The target is the P45 related protein from Listeria.

Target sequence: MNKLVSQSNAFLWRKNEMNPVLANILEARKETDLVQINQEDAMKLYEDSLVDSDLLYNDFVIVDEIEGDWAKVVVPSQQSFQDERGYPGWMLLSDLEDTDKTSDTGEKIAVVVPKAEITYENGETRTVSFGTLFTKIAETDDSYTIETPHGLATVLRTQVDLQHKQGDNIGITVVQMAMQFLDLPYVWAGISSAGFDCSGFAFTLYRTCGKYIGRDATEQSFRGEKIDYANAEPGDLLFFAYEEGKGEVHHVGVYIGNDEMIHSQTPGSKVILTKIAGSKYEPELCVTSRHR

Starting binder sequence: MKSASEKALEKLLEARAKEYGMSESQIKKARRLLKLYAKVMDREDDPEIKRQMLLWFARLLRYIGNNDDSGLDWWFADDD

The two are predicted to dock like this:
């Protein structure tokens, strides 16, 4: 059984049970489409290990099980070593809509600004996150007509781009998109403009350009072309591991040139710029990779 | 002390701020991005990549000019 995410953002929960953060999210949805949780709740996601990932409006999921109000799903767009079909987890059924789609394929347009407003045929609107993907149905001079879980809508041409841009330097495009998120609070498991974790930031930046790099930092570190750091270019991904680079990968950032990266740093922090030399990251740098 | 990239971005900001009627708050947001864009652009030797970066900055200026502060609220939350 296949479904589409019908909320502007929705977490992929580790367990099929209510918790205080989810309760606050449900309450906040009465007033906002794209829920940005506060720092206390963001810290609970991390400290209590409540979530593994996040999902955007119109994301495709495969439902494996239904238990009461909960669906156990896999997310094909988020590659994981855990399941060859995609990243597994739990979602509320109320966060999902039925679909006729049998796969998550086809050419898409992506939201490339921090937040976009889409307008349904009845004139109602929804705010959606950076990195949200749609199938284009039609276009005018100013807008695209798109398919959504709630029917047809429009989005301004200036807020989206083709997911697979030909001829562009993808690295520079990634950097350009990343720079708009400076100071955005870190959210464990986050992949949306409501807050990213480190690998979620890299994941959404690259999927917006049509590259699917894996969801977790360790998996991302095995992908792409390996680059010597001395030859790093803007957009390359930098991976950091415990035990001075010899242990488990725990972090990823986007290189922007001049020995600096932009990254969603750590719980309690935000998207920041860090110079590699002299930082705690320097001895931990273990992989530099490039995606084209 | 402004680089050639920063001067080009400043010209674009000035023109678009007038075109969109941008507020002082919107200009402050744009200027923060301008400095970061200039830093990255100054590293680039390829004029076509620099042109691409100017076009992206123009897109961001349109986004900023067409949105009130609520769409970019994190840029002001830590201004202290």
């Amino acid at each position: 059984m296949n479904k589409l995410v019908s909320q502007s953002n929705a977490f992929l929960w580790r367990k099929n049970e209510m918790n205080p953060v989810l309760a606050n999210i449900l309450e906040a949805r009465k007033e906002t489409d794209l829920v940005q949780i506060n720092q206390e709740d963001a810290m609970k996601l991390y400290e209590d290990s409540l979530v593994d990932s996040d999902l955007l409006y119109n994301d495709f999921v495969i439902v494996d099980e239904i238990e009461g109000d909960w669906a156990k799903v896999v997310v094909p767009s988020q590659q994981s070593f855990q399941d060859e079909r995609g990243y597994p987890g739990w979602m509320l059924l109320s966060d999902l809509e039925d679909t006729d789609k049998t796969s998550d394929t086809g050419e898409k347009i992506a939201v490339v600004v921090p937040k976009a407003e889409i307008t349904y045929e009845n004139g109602e609107t929804r705010t959606v996150s950076f990195g949200t993907l749609f199938t284009k149905i039609a276009e005018t001079d100013d807008s695209y007509t798109i398919e959504t879980p709630h029917g047809l809508a429009t989005v301004l041409r200036t807020q989206v781009d083709l997911q697979h841009k030909q001829g562009d330097n993808i690295g520079i495009t990634v950097v350009q998109m990343a720079m708009q998120f400076l100071d955005l609070p870190y959210v464990w498991a986050g992949i949306s403009s409501a807050g990213f974790d480190c690998s979620g930031f890299a994941f959404t930046l690259y999927r917006t350009c049509g590259k699917y790099i894996g969801r977790d930092a360790t998996e991302q570190s095995f992908r792409g072309e390996k680059i010597d750091y001395a030859n790093a270019e803007p957009g390359d991904l930098l991976f950091f591991a415990y035990e001075e680079g010899k242990g488990e990968v725990h972090h990823v950032g986007v290189y922007i040139g001049n020995d600096e990266m932009i990254h969603s740093q750590t719980p309690g922090s935000k998207v920041i710029l860090t110079k590699i030399a002299g930082s705690k990251y320097e001895p931990e740098l273990c992989v530099t990779s490039r995606h084209r | 002390m402004k680089s050639a990239s920063e001067k080009a971005l400043e010209k674009l900001l000035e023109a678009r701020a007038k075109e969109y009627g941008m507020s002082e708050s919107q200009i402050k947001k744009a200027r923060r991005l301008l400095k970061l864009y200039a830093k990255v652009m100054d590293r680039e030797d390829d004029p076509e990549i620099k042109r691409q970066m100017l076009l992206w900055f123009a897109r961001l200026l349109r986004y900023i000019g067409n949105n009130d502060d609520s769409g970019l609220d994190w840029w002001f939350a830590d201004d202290d």

All structures and binding outcomes here are computed predictions, not laboratory measurements.

Would the binder mutations Trp56Phe and Arg62Phe tighten or loosen the grip on the target? Tighten it greatly, the prediction says, and both are kept. On the binder's third helix, Phe56 loses tryptophan's hydrogen bond to target Gln176 but lies against target Val112, Gln176, Met177 and Gln180. Binder position 62 trades target Thr158 for Leu156. Both rings plausibly suit these partly nonpolar surfaces, though neither can be credited alone.

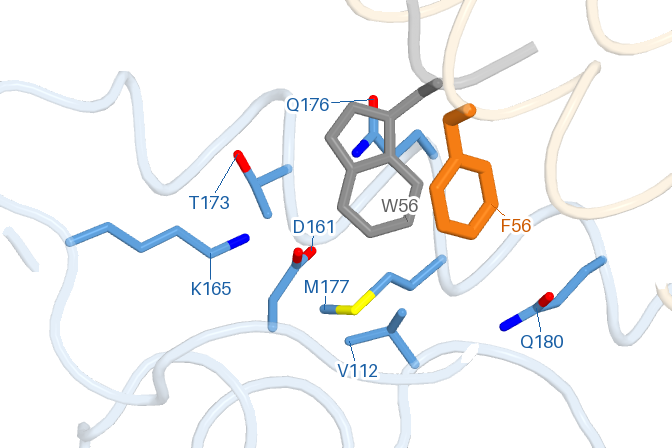
Trp56Phe is shown with the old side chain gray, the new one orange, and target residues, including Val112, Gln176 and Met177, blue. Here and below, any dashes link polar atoms that lie close in one sampled model; the description keeps to bonds found in a majority of the models.

What is your verdict on Leu33Arg with Arg59Asp: tighter, looser or the same? Far looser in the prediction, with no reliable placement, so both are dropped. Binder Leu33 rested on target Gln180, and binder Arg59 formed a salt bridge with target Asp161, which an aspartate might repel.

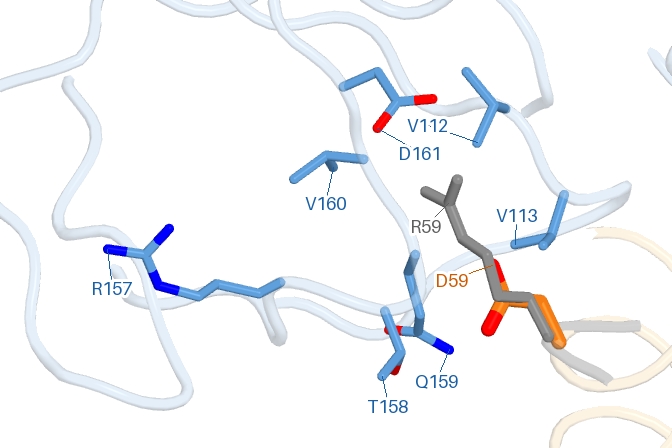
Arg59Asp is overlaid on the earlier pose, near target Thr158, Val160 and Asp161.

Does the variant with Arg32Asp and Phe56Val gain or lose affinity? It loses much of its predicted affinity, finds no dependable pose and is discarded. Binder Arg32 paired with target Asp183, so reversing its charge may hurt, while valine probably covers less surface than the binder's Phe56 ring.

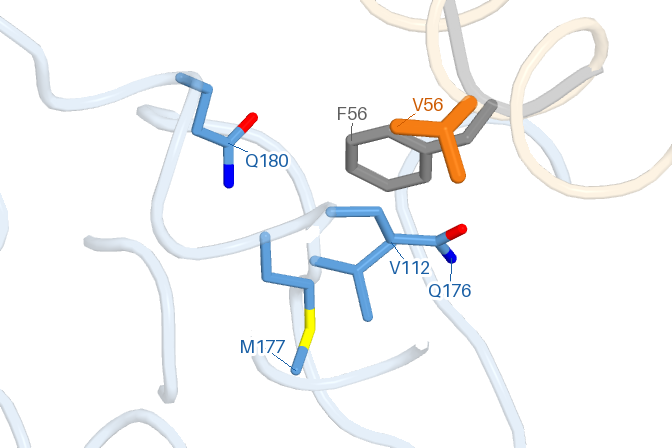
Phe56Val is overlaid on the earlier pose, beside target Val112, Gln176, Met177 and Gln180.

Would Arg43Leu and Tyr63Phe strengthen or weaken the hold? Strengthen it, as modelled, and both join the best design so far. On the binder's second helix, Leu43 gives up a salt bridge to target Glu260 and hydrogen bonds to the target backbone, settling against target Gly257 and Asn258. Binder Phe63 still covers target Val113, Pro114 and Lys115, suggesting the hydroxyl is dispensable. The contacts leave open which mutation helps.

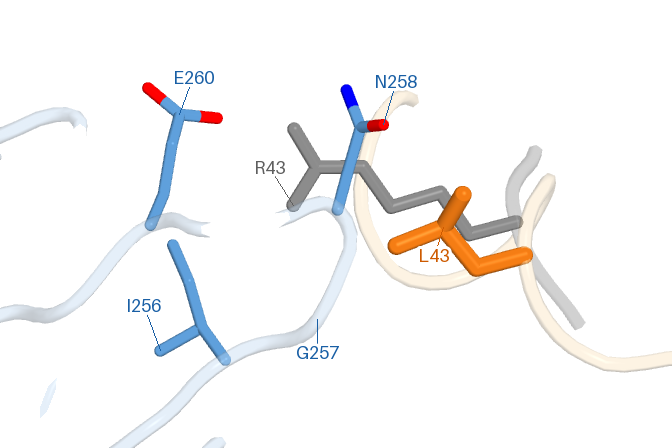
Arg43Leu appears with target Ile256, Gly257, Asn258 and Glu260.

Is binding tighter, looser or the same with Arg59Lys and Phe62Asn? About the same, by prediction, and neither is adopted. Binder Lys59 still hydrogen-bonds to the target backbone but lacks the bridge to target Asp161. Binder Asn62 leaves target Leu156 and only grazes Thr158. Neither the bridge nor that ring seems essential.

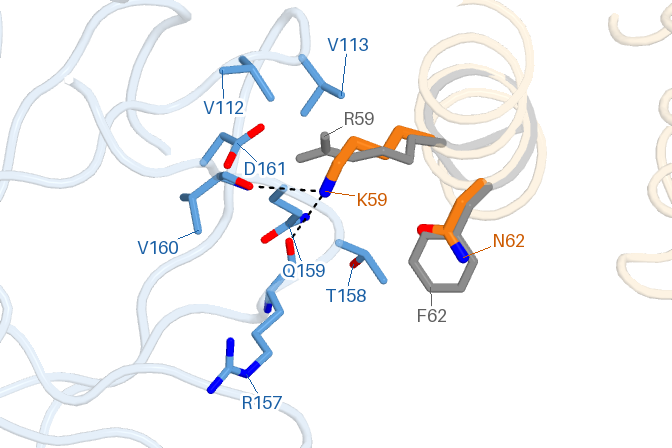
Arg59Lys and Phe62Asn appear with target Arg157, Thr158, Val160 and Asp161.

Is affinity gained or lost with Arg32Glu, Gln52Met, Met53Tyr and Phe56Gln? Predicted affinity falls sharply, and the variant, which cannot be placed with confidence, is set aside. The replaced residues supplied a bridge to target Asp183, hydrogen bonds to target Thr173 and Gln176, and nonpolar contact with target Ile172, Val112 and Met177. Any of these could matter.

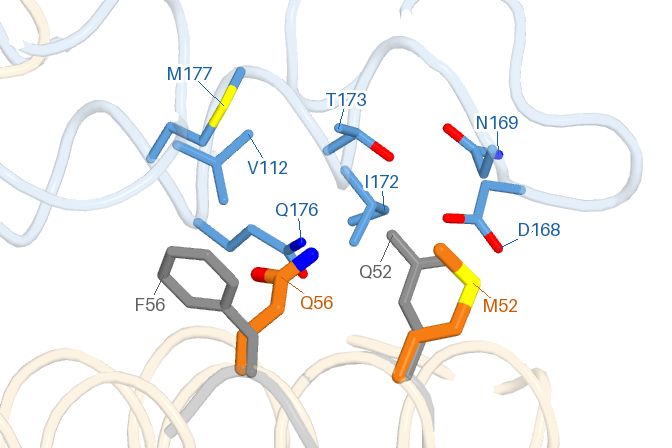
Phe56Gln and Gln52Met are overlaid on the earlier pose, near target Thr173, Gln176 and Met177.

Would Phe57Tyr and Phe76Ala tighten or loosen the grip? Likely neither, according to the prediction, so the best design so far stands. Neither binder position, one on the third helix and one in the tail loop, touches the target consistently before or after.

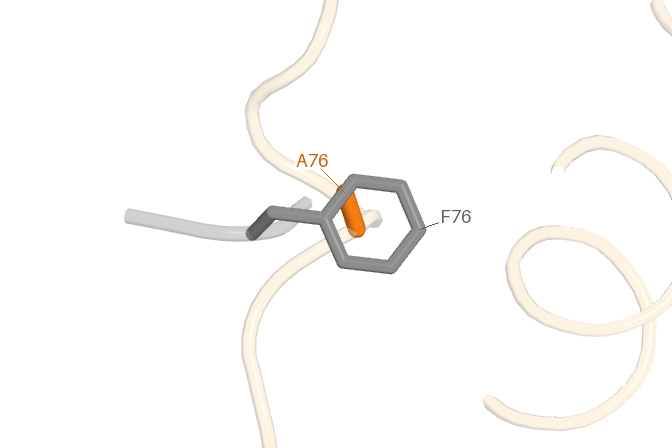
Phe76Ala is shown with no target residue close enough to draw.

How would you call Arg16Phe, Arg59Lys, Leu60Gln and Gly71Glu together? Computed binding is far looser, and the set is rejected. Binder Lys59 loses arginine's bonds to target Thr158, Val160 and Asp161, while binder Gln60 adds a hydrogen bond to target Gln180. Binder position 71 still just brushes target Lys115, and position 16, on the binder's first helix, stays off the interface. These contacts do not single out a cause.

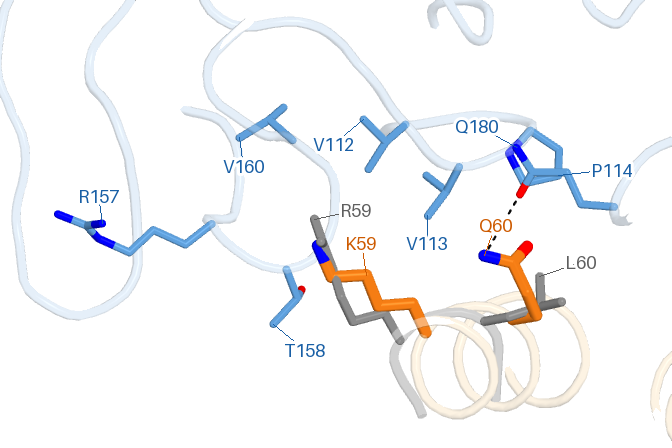
Arg59Lys and Leu60Gln appear with target Val112, Thr158, Val160 and Gln180.

Do Tyr37Asn, Leu60Gln, Trp75Met and Phe76Ala raise or lower affinity? They raise predicted affinity, and all are carried forward. Binder Asn37 gives up tyrosine's packing but still hydrogen-bonds to target Gln176, whose backbone now also bonds to binder Gln60. In the binder's tail, Met75 loses tryptophan's bonds to the target backbone, while the backbone of binder Ala76 bonds to target Asp183. Polar partners around target Gln176 may help, although Leu60Gln and Phe76Ala each appeared earlier in variants that brought no gain.

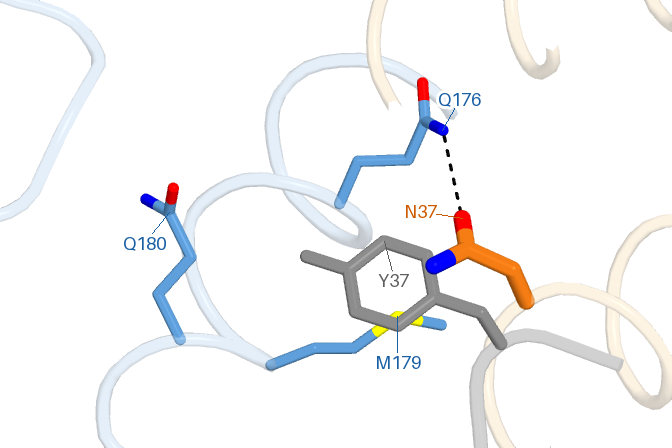
Tyr37Asn appears with target Gln176, Met179 and Gln180.

Would Gln52Glu and Arg59Lys firm up or relax the hold? Probably neither, as computed, and they are not kept. Binder Glu52 lets go of target Asp168, Asn169 and Thr173, and binder Lys59 bonds to the target backbone without bridging to Asp161. The contacts do not explain why these losses cost so little.

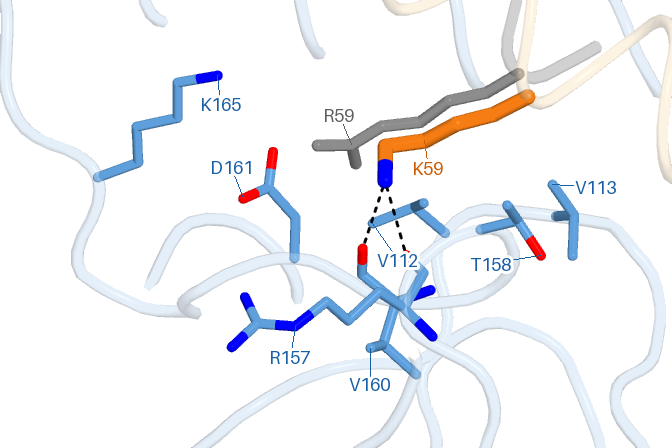
Arg59Lys appears with target Arg157, Val160 and Asp161.

Tighter, looser or unchanged with Lys39Ile and Arg59Asp? Much looser in the prediction, so both are discarded. The binder loses its salt bridges to target Glu260 and Asp161. Since lysine can be tolerated at binder position 59, a negative charge near target Asp161 is a plausible culprit, but Lys39Ile may share the blame.

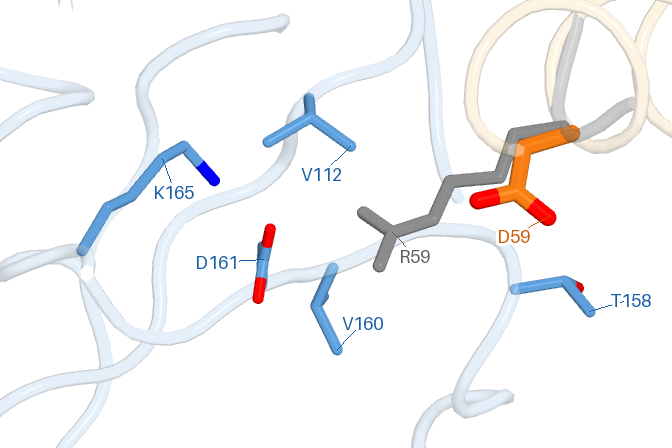
Arg59Asp appears with target Thr158, Asp161 and Lys165.

Does a variant carrying Leu33Met, Asn37Arg, Phe63Ile and Leu72Gly gain or lose affinity? It is predicted to lose heavily, has no trustworthy pose and is dropped. Binder Leu33 touched target Met179, while binder Leu72 was peripheral. Arginine may crowd target Gln176, and isoleucine may fit target Pro114 less well than a flat ring, but the effects cannot be separated.

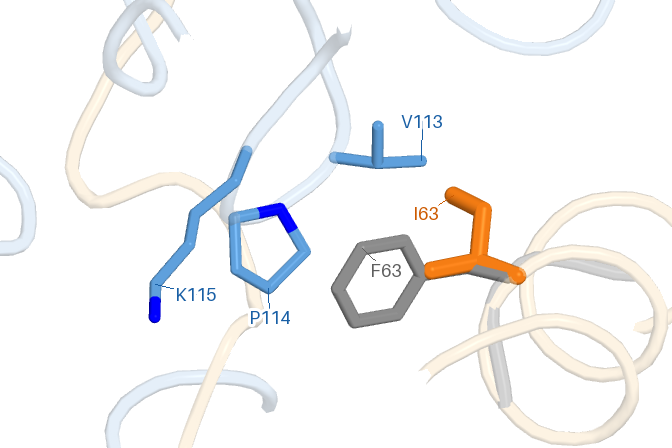
Phe63Ile is overlaid on the earlier pose, beside target Val113, Pro114 and Lys115.

Would Gln52Glu with Gly71Glu tighten or loosen the grip? Neither is expected, and the best design so far stays. Binder position 52 again loses its contacts, while Glu71 in the binder's loop forms a salt bridge with target Lys115. The changes may cancel, or both may be minor.

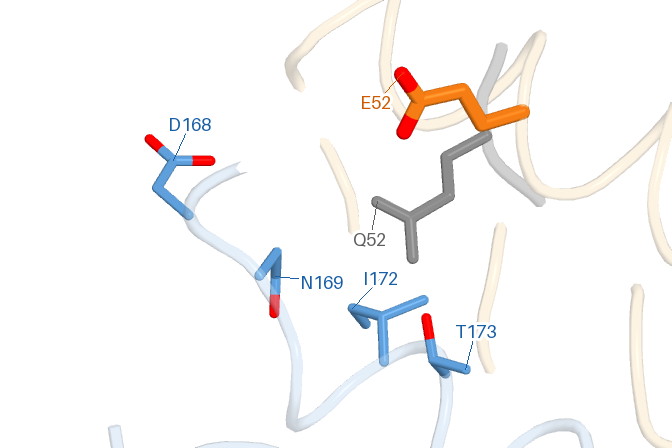
Gln52Glu appears with target Asp168, Asn169, Ile172 and Thr173.

What is your verdict on Arg32Asn and Gly71Met? Modelled binding is about the same, and neither is retained. Binder Asn32 loses touch with target Leu182 and Asp183, while binder Met71 gains contact with target Lys115. The bridge to target Asp183 thus looks expendable, at least in this pairing.

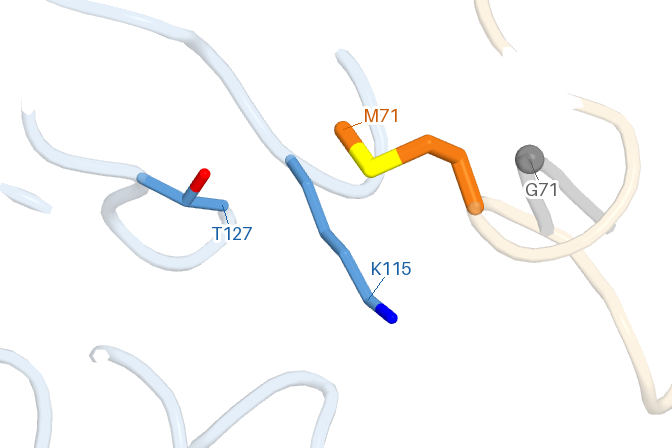
Gly71Met appears with target Lys115 and Thr127.

Does affinity rise or fall with Asn37Gln and Phe56His? It falls in the prediction, and the pair is left behind. Binder Gln37 keeps the hydrogen bond to target Gln176, but binder His56 loses the ring's contact with target Val112 and Met177. Histidine is plausibly too polar for that patch.

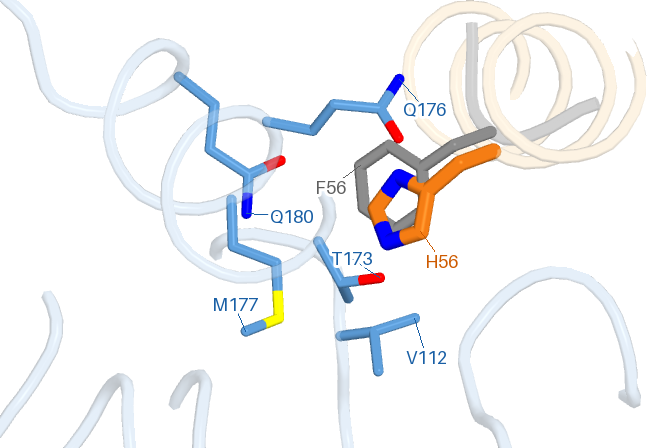
Phe56His appears with target Val112, Gln176 and Met177.

Would Leu43Ile, Gln60Arg, Ser70Asp and Gly71Arg strengthen or weaken the hold? Weaken it greatly, as computed, so none is kept. Binder Ile43 preserves leucine's contacts, and binder Asp70 makes no lasting ones. Binder Arg60 bonds to target Gln180 instead of the Gln176 backbone, and binder Arg71 brings positive charge near target Lys115. Either arginine might be responsible.

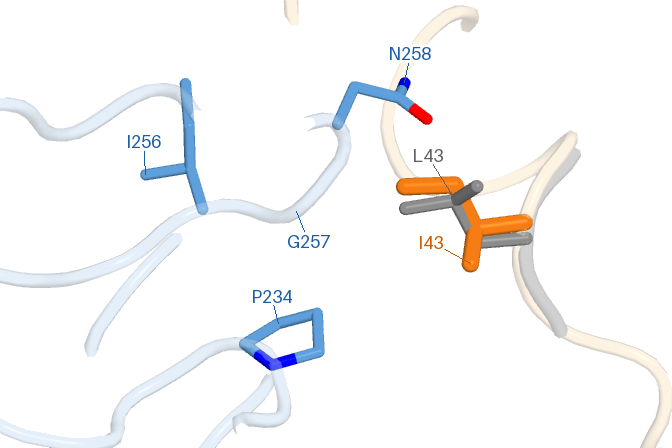
Leu43Ile appears with target Pro234, Gly257 and Asn258.

Is binding tighter, looser or the same with Leu33Thr, Phe56Tyr, Phe57Leu and Phe63Ile? Far looser by prediction, with no settled placement, and the variant is rejected. Threonine and tyrosine add hydroxyls where the binder met target Met179, Val112 and Met177, which may be unfavorable. The ring against target Pro114 also disappears, whereas binder Phe57 only skimmed target Gln176.

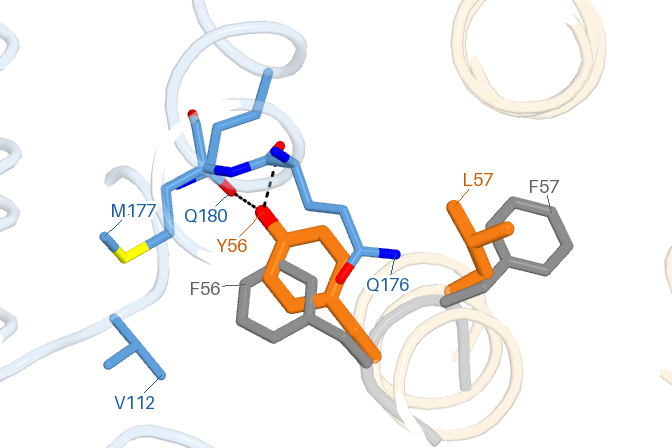
Phe56Tyr and Phe57Leu are overlaid on the earlier pose, near target Val112, Gln176 and Met177.

The best design overall carries Tyr37Asn, Arg43Leu, Trp56Phe, Leu60Gln, Arg62Phe, Tyr63Phe, Trp75Met and Phe76Ala. It has a confidently modelled interface and is predicted to bind far better than the starting binder.

Final binder sequence: MKSASEKALEKLLEARAKEYGMSESQIKKARRLLKLNAKVMDLEDDPEIKRQMLLFFARQLFFIGNNDDSGLDWMAADDD

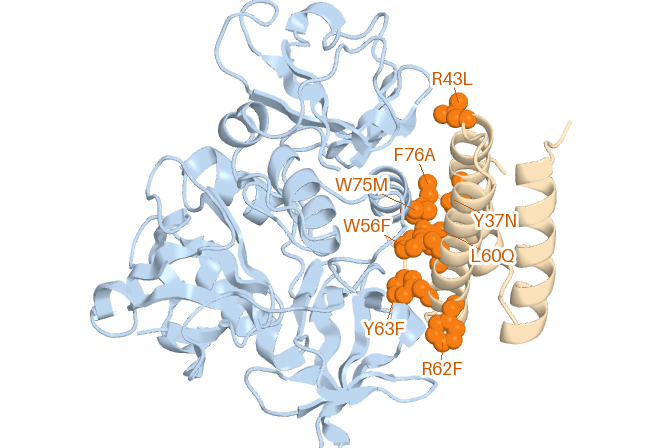
The final complex shows the target in pale blue and the binder in pale orange, with side chains that differ from the start as orange spheres.

The predictions favor a nonpolar core on the binder's third helix: Phe56 against target Val112 and Met177, and Phe63 along target Val113 to Lys115. On the binder's second helix, they favor Leu33, Leu36 and Val40 around target Met179, and leucine at 43 against target Gly257 and Asn258. Neutral amides at binder positions 37 and 60 suit target Gln176, and positive side chains at 39 and 59 suit the surfaces around target Glu260 and Asp161. Binder Trp74 adds a large ring against target Pro114, Phe181 and Leu184, while binder positions 32, 52, 62 and 71 tolerate some change.

Because mutations always came in groups, each preference is an inference. With that caution, the predictions favor avoiding acidic residues at binder positions 32 and 59, valine or polar replacements for Phe56, isoleucine at 63, and arginine at 33, 37, 60 or 71.